A methionine, flanked on its helix by acidic and greasy side chains, marks this site on the C-terminal domain of chicken glutathione S-transferase. The binder is a nanobody. All structures and outcomes here are computed from models of the interface, not measured.

Target: DLKERALIDMYVEGLADLYELIMMNVVQPADKKEEHLANALDKAANRYFPVFEKVLKDHGHDFLVGNKLSRADVHLLETILAVEESKPDALAKFPLLQSFKARTSNIPNIKKFLQPGSQRKPRL

Starting nanobody: QVQLQESGGGLVQAGGSLRLSCAASEHIFGTVFIGWFRQAPGKEREFVAAIFWRGGNTYYADSVKGRFTISRDNAKRTQYLQMSSLKPEDTAVYYCAALVPRLGLSLGEYEFYWGQGTQVTVSS

Here is the predicted structure of the unmutated complex.
């Protein structure tokens, strides 16, 4: 469906922007790392997560688009996990995102990928 | 072991241009971004530019915006830093680097693969 593909692309691009903002903290000067990270986490909590919580609430389905797993769901999970490394309570106000995280993390191929010692990031 | 090899450094007069290249010996699975850092004598290594693996978005340090352009050629596993309007303060050893997350999507658990460095000297 063209509408579903457009939504997937839009969500993926937005989540990529947030993820990249977070990851750029590794290159910030030491005296600016705290400010940069705080800004990124604030955007996650106040701009991104409310949007995706509303998406899940509005249609009531388990996934962001088309009631089936898509790249958008994988990117959302990736972003949630990245934010939670720095702010463990980041999903406290977002019960549907909490359920989404638990549900998506337990999908067999994703669950296997997330296990400690998996091949998702080979050691040097 | 993955190797990153820089080339294209040298001596250039102020106002001049150079193009640095960074070639990877093999694909680095899970790469977040590939970029450039530089280290001038007596100073700490600092970020110059990066290009994200997914989506190809580019980021620049303020000191080089508008003068430097990063790009990549995935078929050749090579990225480029085009440097224009060079100034004596751009004199440094330039290092190619790839950022790879170690486990999961953690902001604090990154591993840089570094090249050997290439000298750029900008004379007055």
């Amino acid at each position: 469906d063209l509408k579903e593909r457009a939504l997937i692309d839009m969500y993926v691009e937005g989540l990529a922007d947030l993820y990249e903002l977070i990851m750029m903290n590794v290159v910030q000067p030491a005296d600016k790392k705290e400010e940069h990270l705080a800004n990124a986490l604030d955007k996650a909590a106040n701009r991104y997560f409310p949007v995706f919580e509303k998406v899940l609430k509005d249609h009531g389905h388990d996934f962001l688009v088309g009631n089936k797993l898509s790249r958008a769901d994988v990117h959302l999970l990736e972003t949630i996990l990245a934010v939670e490394e720095s702010k463990p309570d980041a999903l406290a106000k977002f019960p549907l995102l909490q359920s989404f995280k638990a549900r998506t993390s337990n999908i067999p191929n994703i669950k296997k990928f997330l296990q400690p010692g998996s091949q998702r990031k080979p050691r040097l | 072991q993955v190797q990153l090899q820089e080339s294209g450094g040298g001596l250039v007069q102020a106002g001049g241009s150079l193009r640095l290249s960074c070639a990877a010996s093999e694909h680095i699975f899970g790469t977040v971004f590939i970029g450039w850092f530089r280290q001038a004598p007596g100073k700490e290594r600092e970020f110059v530019a990066a290009i994200f693996w997914r989506g190809g978005n580019t980021y620049y340090a303020d000191s080089v915006k508008g003068r430097f352009t990063i790009s990549r050629d995935n078929a050749k596993r090579t990225q480029y830093l085009q440097m224009s309007s060079l100034k004596p303060e751009d004199t440094a050893v330039y290092y190619c680097a790839a950022l790879v997350p170690r486990l999961g999507l953690s902001l604090g658990e990154y591993e840089f693969y570094w090249g050997q460095g290439t000298q750029v000297t900008v004379s007055s």

Numbering runs sequentially along each chain, with no antibody scheme. Each trial swaps residues in the parent, the best design so far. Swapped residues are the binder's, and those they contact are the target's.

## Trial 1: CDR1 and CDR3

Tryptophan goes in place of Phe33, which rests on Val26 and Val27, and aspartate in place of Val100, which has no lasting contact. The variant comes out behind in the prediction. Trp33 meets Met24 and Val27, Asp100 finds no partner, and the shifted binder loses its Val32 and Phe37 contacts. The larger ring may fit poorly, though either swap could be responsible.

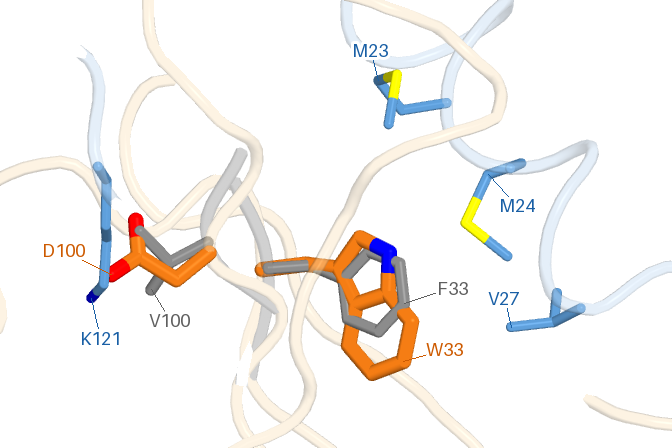
Trp33 and Asp100 with target Met23, Met24, Val27 and Lys121, the old binder overlaid on the new pose (old side chains gray, new orange, target blue). Here and below, any dashes link polar atoms that lie close in one sampled model; some don't hold up in repeat predictions, and the text doesn't count them.

## Trial 2: CDR2 and CDR3

This trial puts arginine in place of Gly55 and alanine in place of Pro101, neither of which steadily touches the target. The prediction puts the pair ahead, and both swaps are kept. Arg55 forms salt bridges with Glu13, Asp17 and Glu20 and hydrogen-bonds to the target's backbone, while Ala101 only grazes Arg123. A positive charge among acids probably explains the gain.

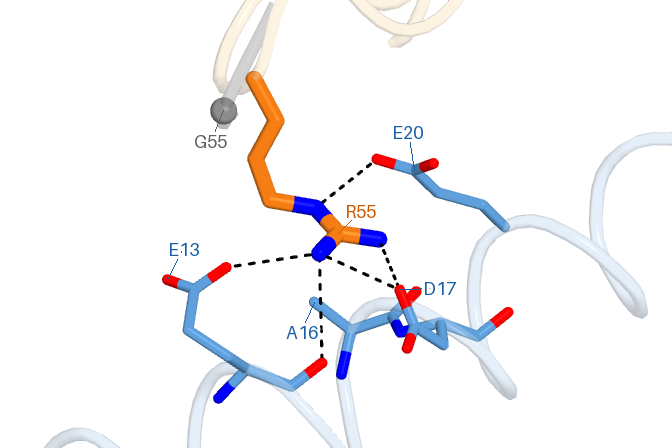
Arginine in place of Gly55, with target Glu13, Ala16, Asp17 and Glu20.

## Trial 3: CDR1

Asparagine goes in place of Val32, which lies against Met23, and proline in place of Phe33, the partner of Val26 and Val27. The result is far behind, with no reliable predicted pose. Losing greasy side chains over a greasy patch is a plausible cause, as is proline distorting the loop.

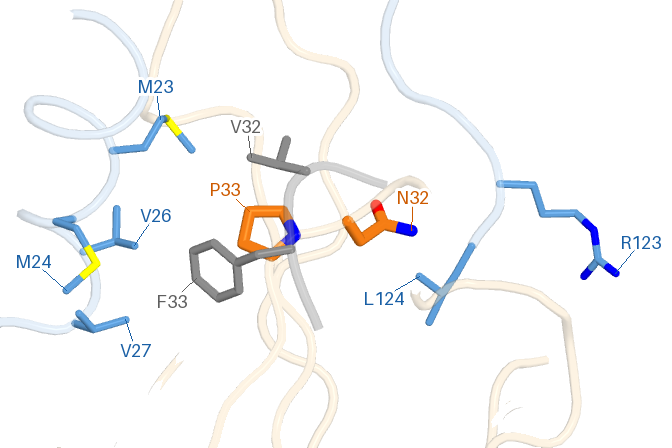
Asn32 and Pro33, with target Met23, Met24, Val26 and Val27.

## Trial 4: All three loops

The swaps are tyrosine in place of Phe29, now without a steady contact; tryptophan in place of the salt-bridging Arg55; and serine in place of Leu107, which touches Ile22, Met23 and Glu85. Together they fall behind in the prediction. Trp55 lies on Val12 and Ala16, while Tyr29 and Ser107 only brush the target. The lost charge pairing is a likely contributor.

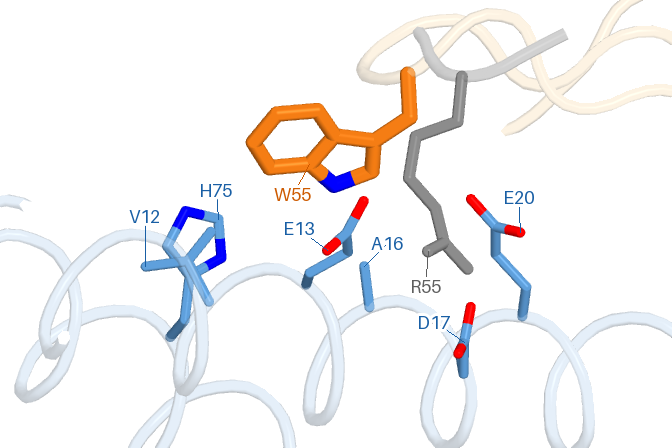
Tryptophan in place of Arg55, with target Val12, Glu13, Ala16, Asp17 and Glu20.

## Trial 5: CDR2 and CDR3

Here asparagine goes in place of Arg54 (paired with Glu13), proline in place of Tyr59 (on Met24), and valine in place of Leu99 (on Val26). This design comes out far behind. Asn54 hydrogen-bonds to Asp17 and Glu20, but Pro59 scarcely reaches Val27 and Val99 loses contact. Binder Phe37 and Phe47 also lose packing, suggesting a loosened hydrophobic interface.

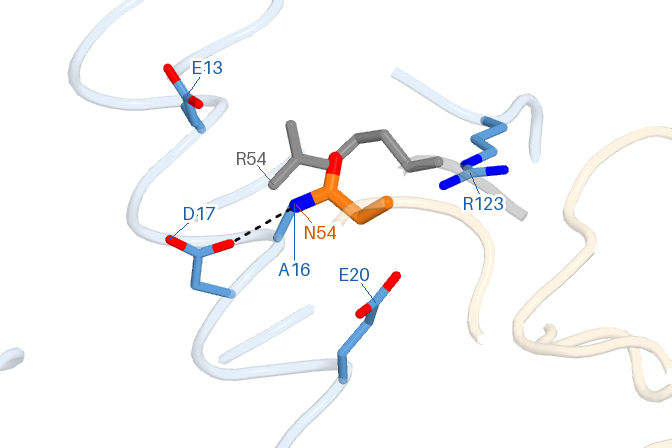
Asparagine in place of Arg54, old binder overlaid on the new pose, with target Glu13, Ala16, Asp17 and Glu20.

## Trial 6: Position 29

The only swap is proline in place of Phe29, which has no stable partner. The prediction comes out about level, and the parent stays. The pose moves and Pro29 just grazes Lys121, so the position seems to contribute little.

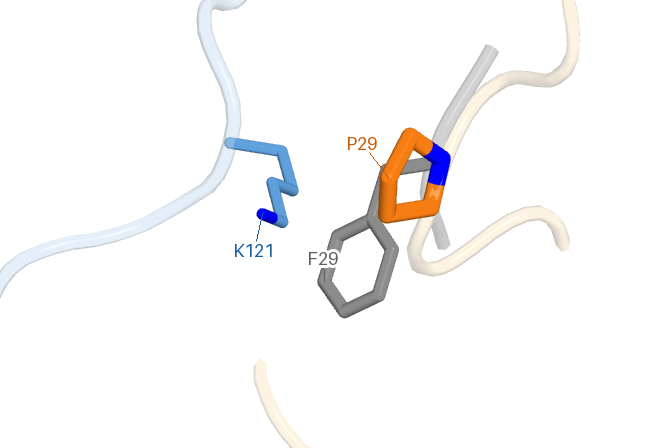
Proline in place of Phe29, with target Lys121.

## Trial 7: Position 55

Valine goes in place of Arg55, the partner of Glu13, Asp17 and Glu20. It comes out behind in the prediction. Val55 touches only Ala16, and a new salt bridge from binder Arg54 to target Glu78 does not make up the difference. This lone swap shows that arginine matters here, presumably through its charge and reach.

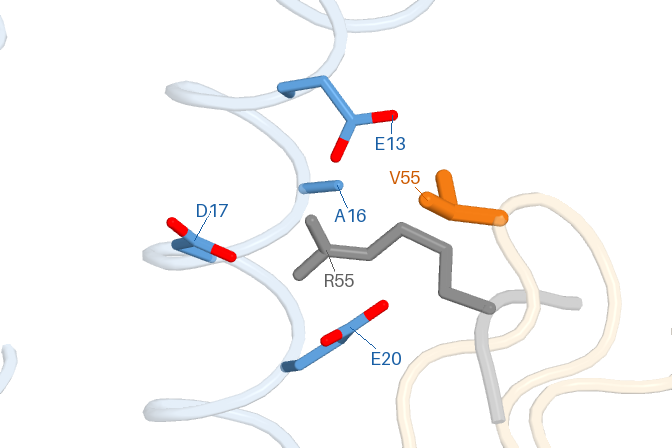
Valine in place of Arg55, with target Glu13, Ala16, Asp17 and Glu20.

## Trial 8: All three loops

This variant has aspartate in place of Phe33 (on Val26 and Val27), glycine in place of Phe52 (on Glu20, Met23 and Met24), and tryptophan in place of Gly104 (grazing Tyr19). The prediction leaves it behind the parent. Trp104 packs widely, including on Leu77, Leu81 and Phe113, but Gly52 hardly touches anything and Asp33 sits near the like-charged Glu20. Repulsion and the missing rings may outweigh the new packing.

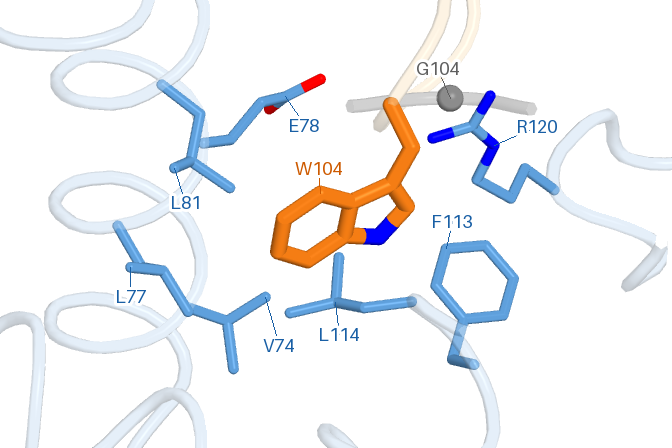
Tryptophan in place of Gly104, with target Val74, Leu77, Glu78, Leu81, Phe113 and Leu114.

## Trial 9: CDR2 and CDR3

Tyrosine goes in place of Arg54, which pairs with Glu13, and glutamate in place of Phe112, which skims Val26 and Val27. The combination lands behind in the prediction. Tyr54 packs on Val12, Ala16 and His75 and hydrogen-bonds to Arg71, while Glu112 finds no partner. Making the binder more negative may suit this acidic site poorly.

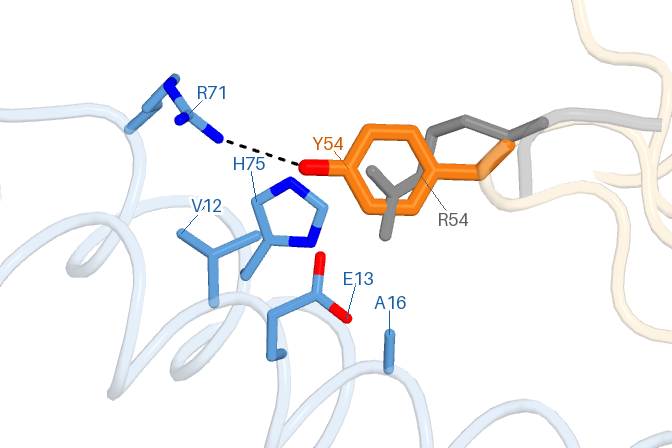
Tyrosine in place of Arg54, with target Val12, Glu13, Ala16, Arg71 and His75.

## Trial 10: CDR1 and CDR3

The swaps are proline in place of the unengaged Phe29, serine in place of Leu107 (on Ile22, Met23 and Glu85), and valine in place of Gly108 (grazing Glu85). The design comes out ahead in the prediction and becomes the parent. Val108 packs on Leu81 and Glu85, and its backbone hydrogen-bonds to Glu85. Pro29 and Ser107 touch only lightly, so valine's packing is the likeliest reason, though it is not tested alone.

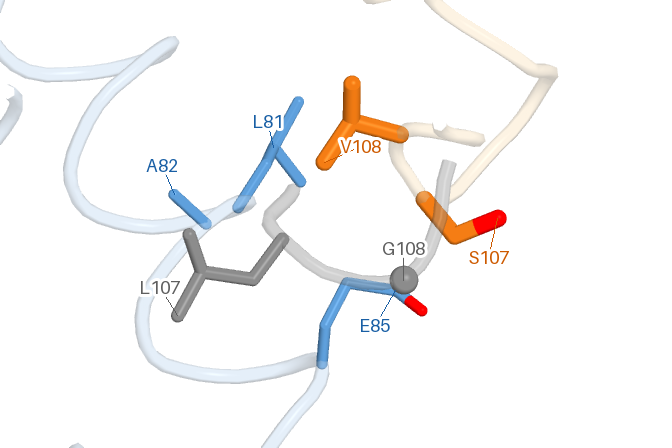
Ser107 and Val108, old binder overlaid on the new pose, with target Leu81, Ala82 and Glu85.

## Trial 11: Position 30

Asparagine goes in place of Gly30, which brushes Pro116. The prediction is essentially unchanged, and the swap is dropped. Asn30 brushes Phe113 instead, apparently trading one marginal contact for another.

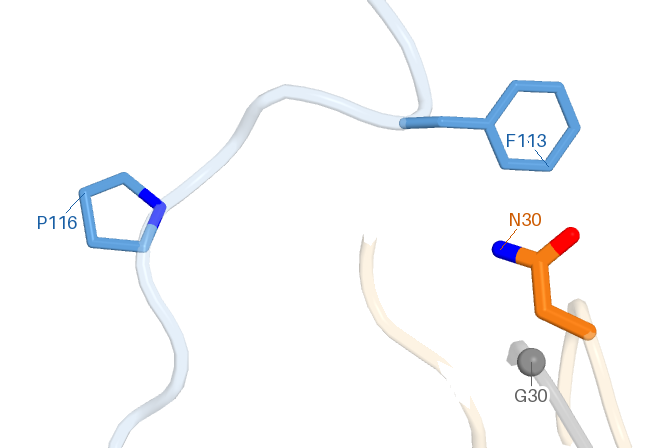
Asparagine in place of Gly30, with target Phe113 and Pro116.

## Trial 12: CDR1 and CDR3

This trial puts leucine in place of Ile28 (no steady contact), tryptophan in place of Tyr110 (on Met23), and asparagine in place of Phe112 (on Val26). It finishes far behind in the prediction. No dependable pose emerges, so contacts cannot explain the result, though altering both rings may upset the hydrophobic fit.

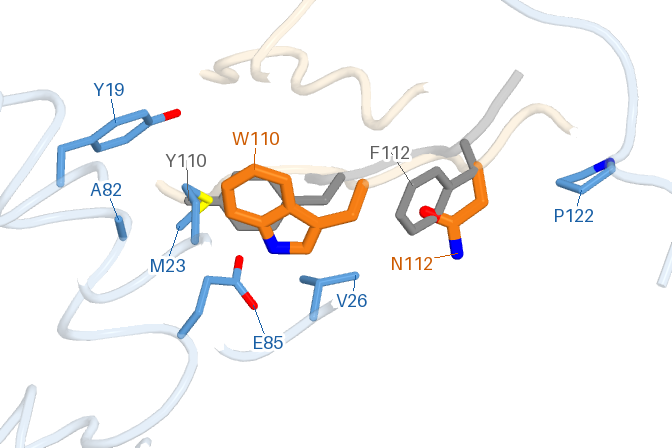
Trp110 and Asn112, with target Tyr19, Met23, Val26, Ala82 and Glu85.

## Trial 13: Position 103

Tyrosine goes in place of Leu103, which rests on Leu114. The prediction puts it far ahead, making this the new parent. Tyr103 packs on Leu81, Lys111, Leu114 and Gln115. As the pose shifts, the backbones of binder Gly104 and Leu105 hydrogen-bond to target Lys111, and binder Tyr110 reaches Ala82. The broad ring appears to fill this surface better and help seat the loop.

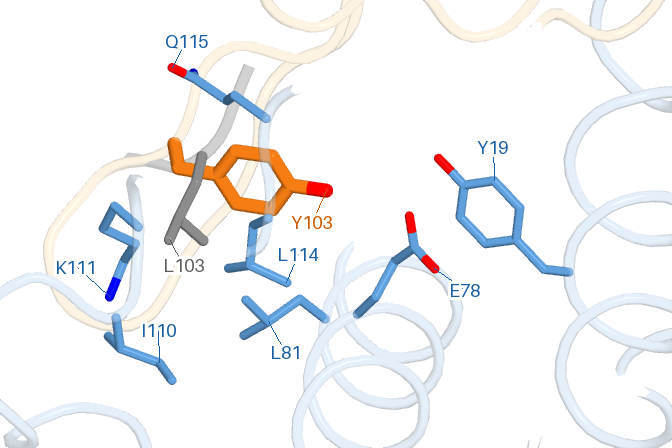
Tyrosine in place of Leu103, with target Leu81, Lys111, Leu114 and Gln115.

## Trial 14: CDR2

The loop takes tyrosine in place of Phe52 (on Glu20, Met23 and Met24), asparagine in place of the salt-bridging Arg55, and valine in place of Tyr59 (hydrogen-bonded to Glu20, resting on Met24). Far behind is where the prediction leaves it, without a trustworthy pose. All three original residues meet Glu20, so disruption there is a reasonable guess.

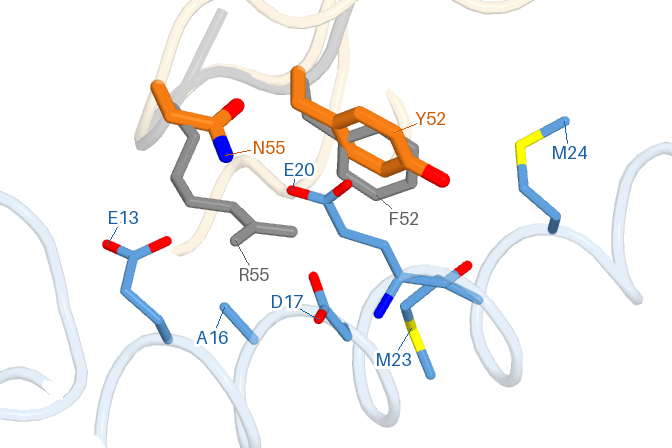
Tyr52 and Asn55, overlaid on the earlier design's pose, with target Glu13, Asp17, Glu20, Met23 and Met24.

## Trial 15: CDR1 and CDR2

Glutamine goes in place of His27 (on Arg123), leucine in place of Arg55 (among the acids), and isoleucine in place of Tyr59 (on Glu20 and Met24). The variant comes out far behind in the prediction. Gln27 loses contact, Leu55 lies on Val12 and Ala16, and Ile59 keeps only Met24. Hydrocarbon side chains cannot supply the lost salt bridges and hydrogen bond, which probably contributes.

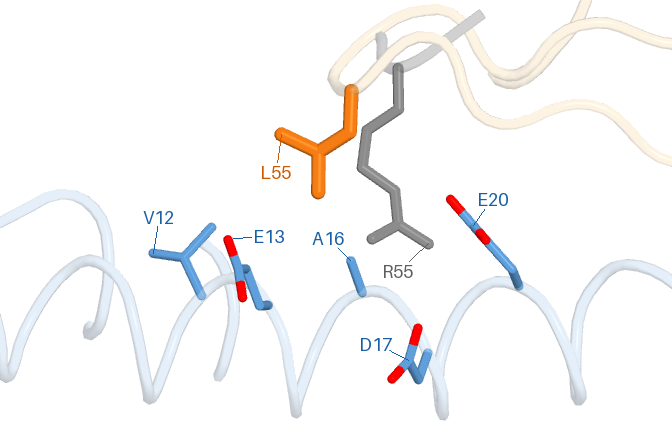
Leucine in place of Arg55, with target Val12, Glu13, Ala16, Asp17 and Glu20.

## Trial 16: CDR2 and CDR3

The swaps are glutamine in place of the salt-bridging Arg55 and asparagine in place of Tyr110, which covers Met23, Ala82 and Glu85. In the prediction, the pair trails far behind. Gln55 hydrogen-bonds to Asp17 but lacks a charge, Asn110 only skims Met23, and CDR3 lets go of target Lys111. Both swaps may share the cost.

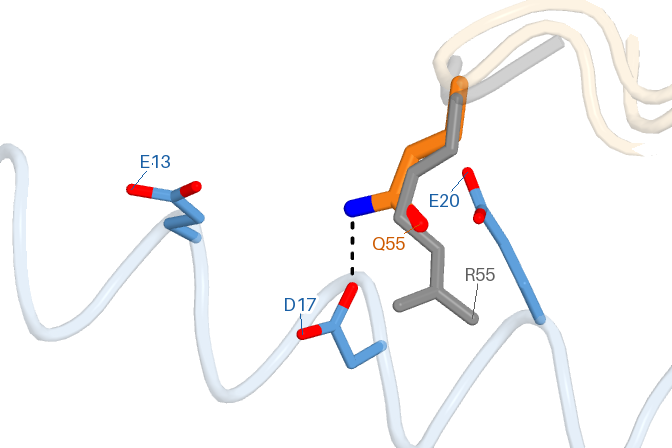
Glutamine in place of Arg55, old binder overlaid on the new pose, with target Glu13, Asp17 and Glu20.

## What the target wants

The best design, from trial 13, carries Pro29, Arg55, Ala101, Tyr103, Ser107 and Val108. It comes out far ahead of the start, with a confidently predicted interface.

Final nanobody: QVQLQESGGGLVQAGGSLRLSCAASEHIPGTVFIGWFRQAPGKEREFVAAIFWRRGNTYYADSVKGRFTISRDNAKRTQYLQMSSLKPEDTAVYYCAALVARYGLSSVEYEFYWGQGTQVTVSS

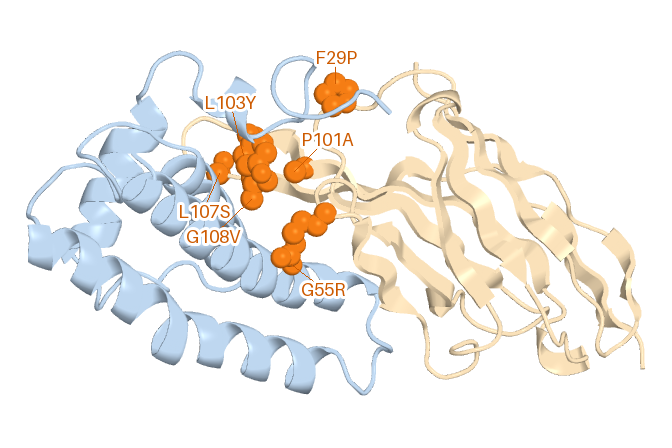
The final complex, target pale blue and binder pale orange, with side chains that differ from the start as orange spheres.

The predictions favor arginine at binder position 55, facing target Glu13, Asp17 and Glu20, and tyrosine at 103, against Leu81, Lys111, Leu114 and Gln115. Single swaps support both. With less direct evidence, they favor a compact hydrophobic residue at 108 on Leu81, Arg54 paired with Glu78, and Tyr59 hydrogen-bonded to Glu20. Binder Val32, Phe33, Phe37, Phe47, Phe52, Tyr110 and Phe112 cover the greasy patch of target Met23, Met24, Val26 and Val27, while positions 29 and 30 seem to matter little.

The predictions argue against neutral residues at 55, acids near target Glu20, and small or polar replacements for the rings on that patch. Extra bulk alone is not favored either: every variant that adds a tryptophan falls behind, though always alongside other swaps.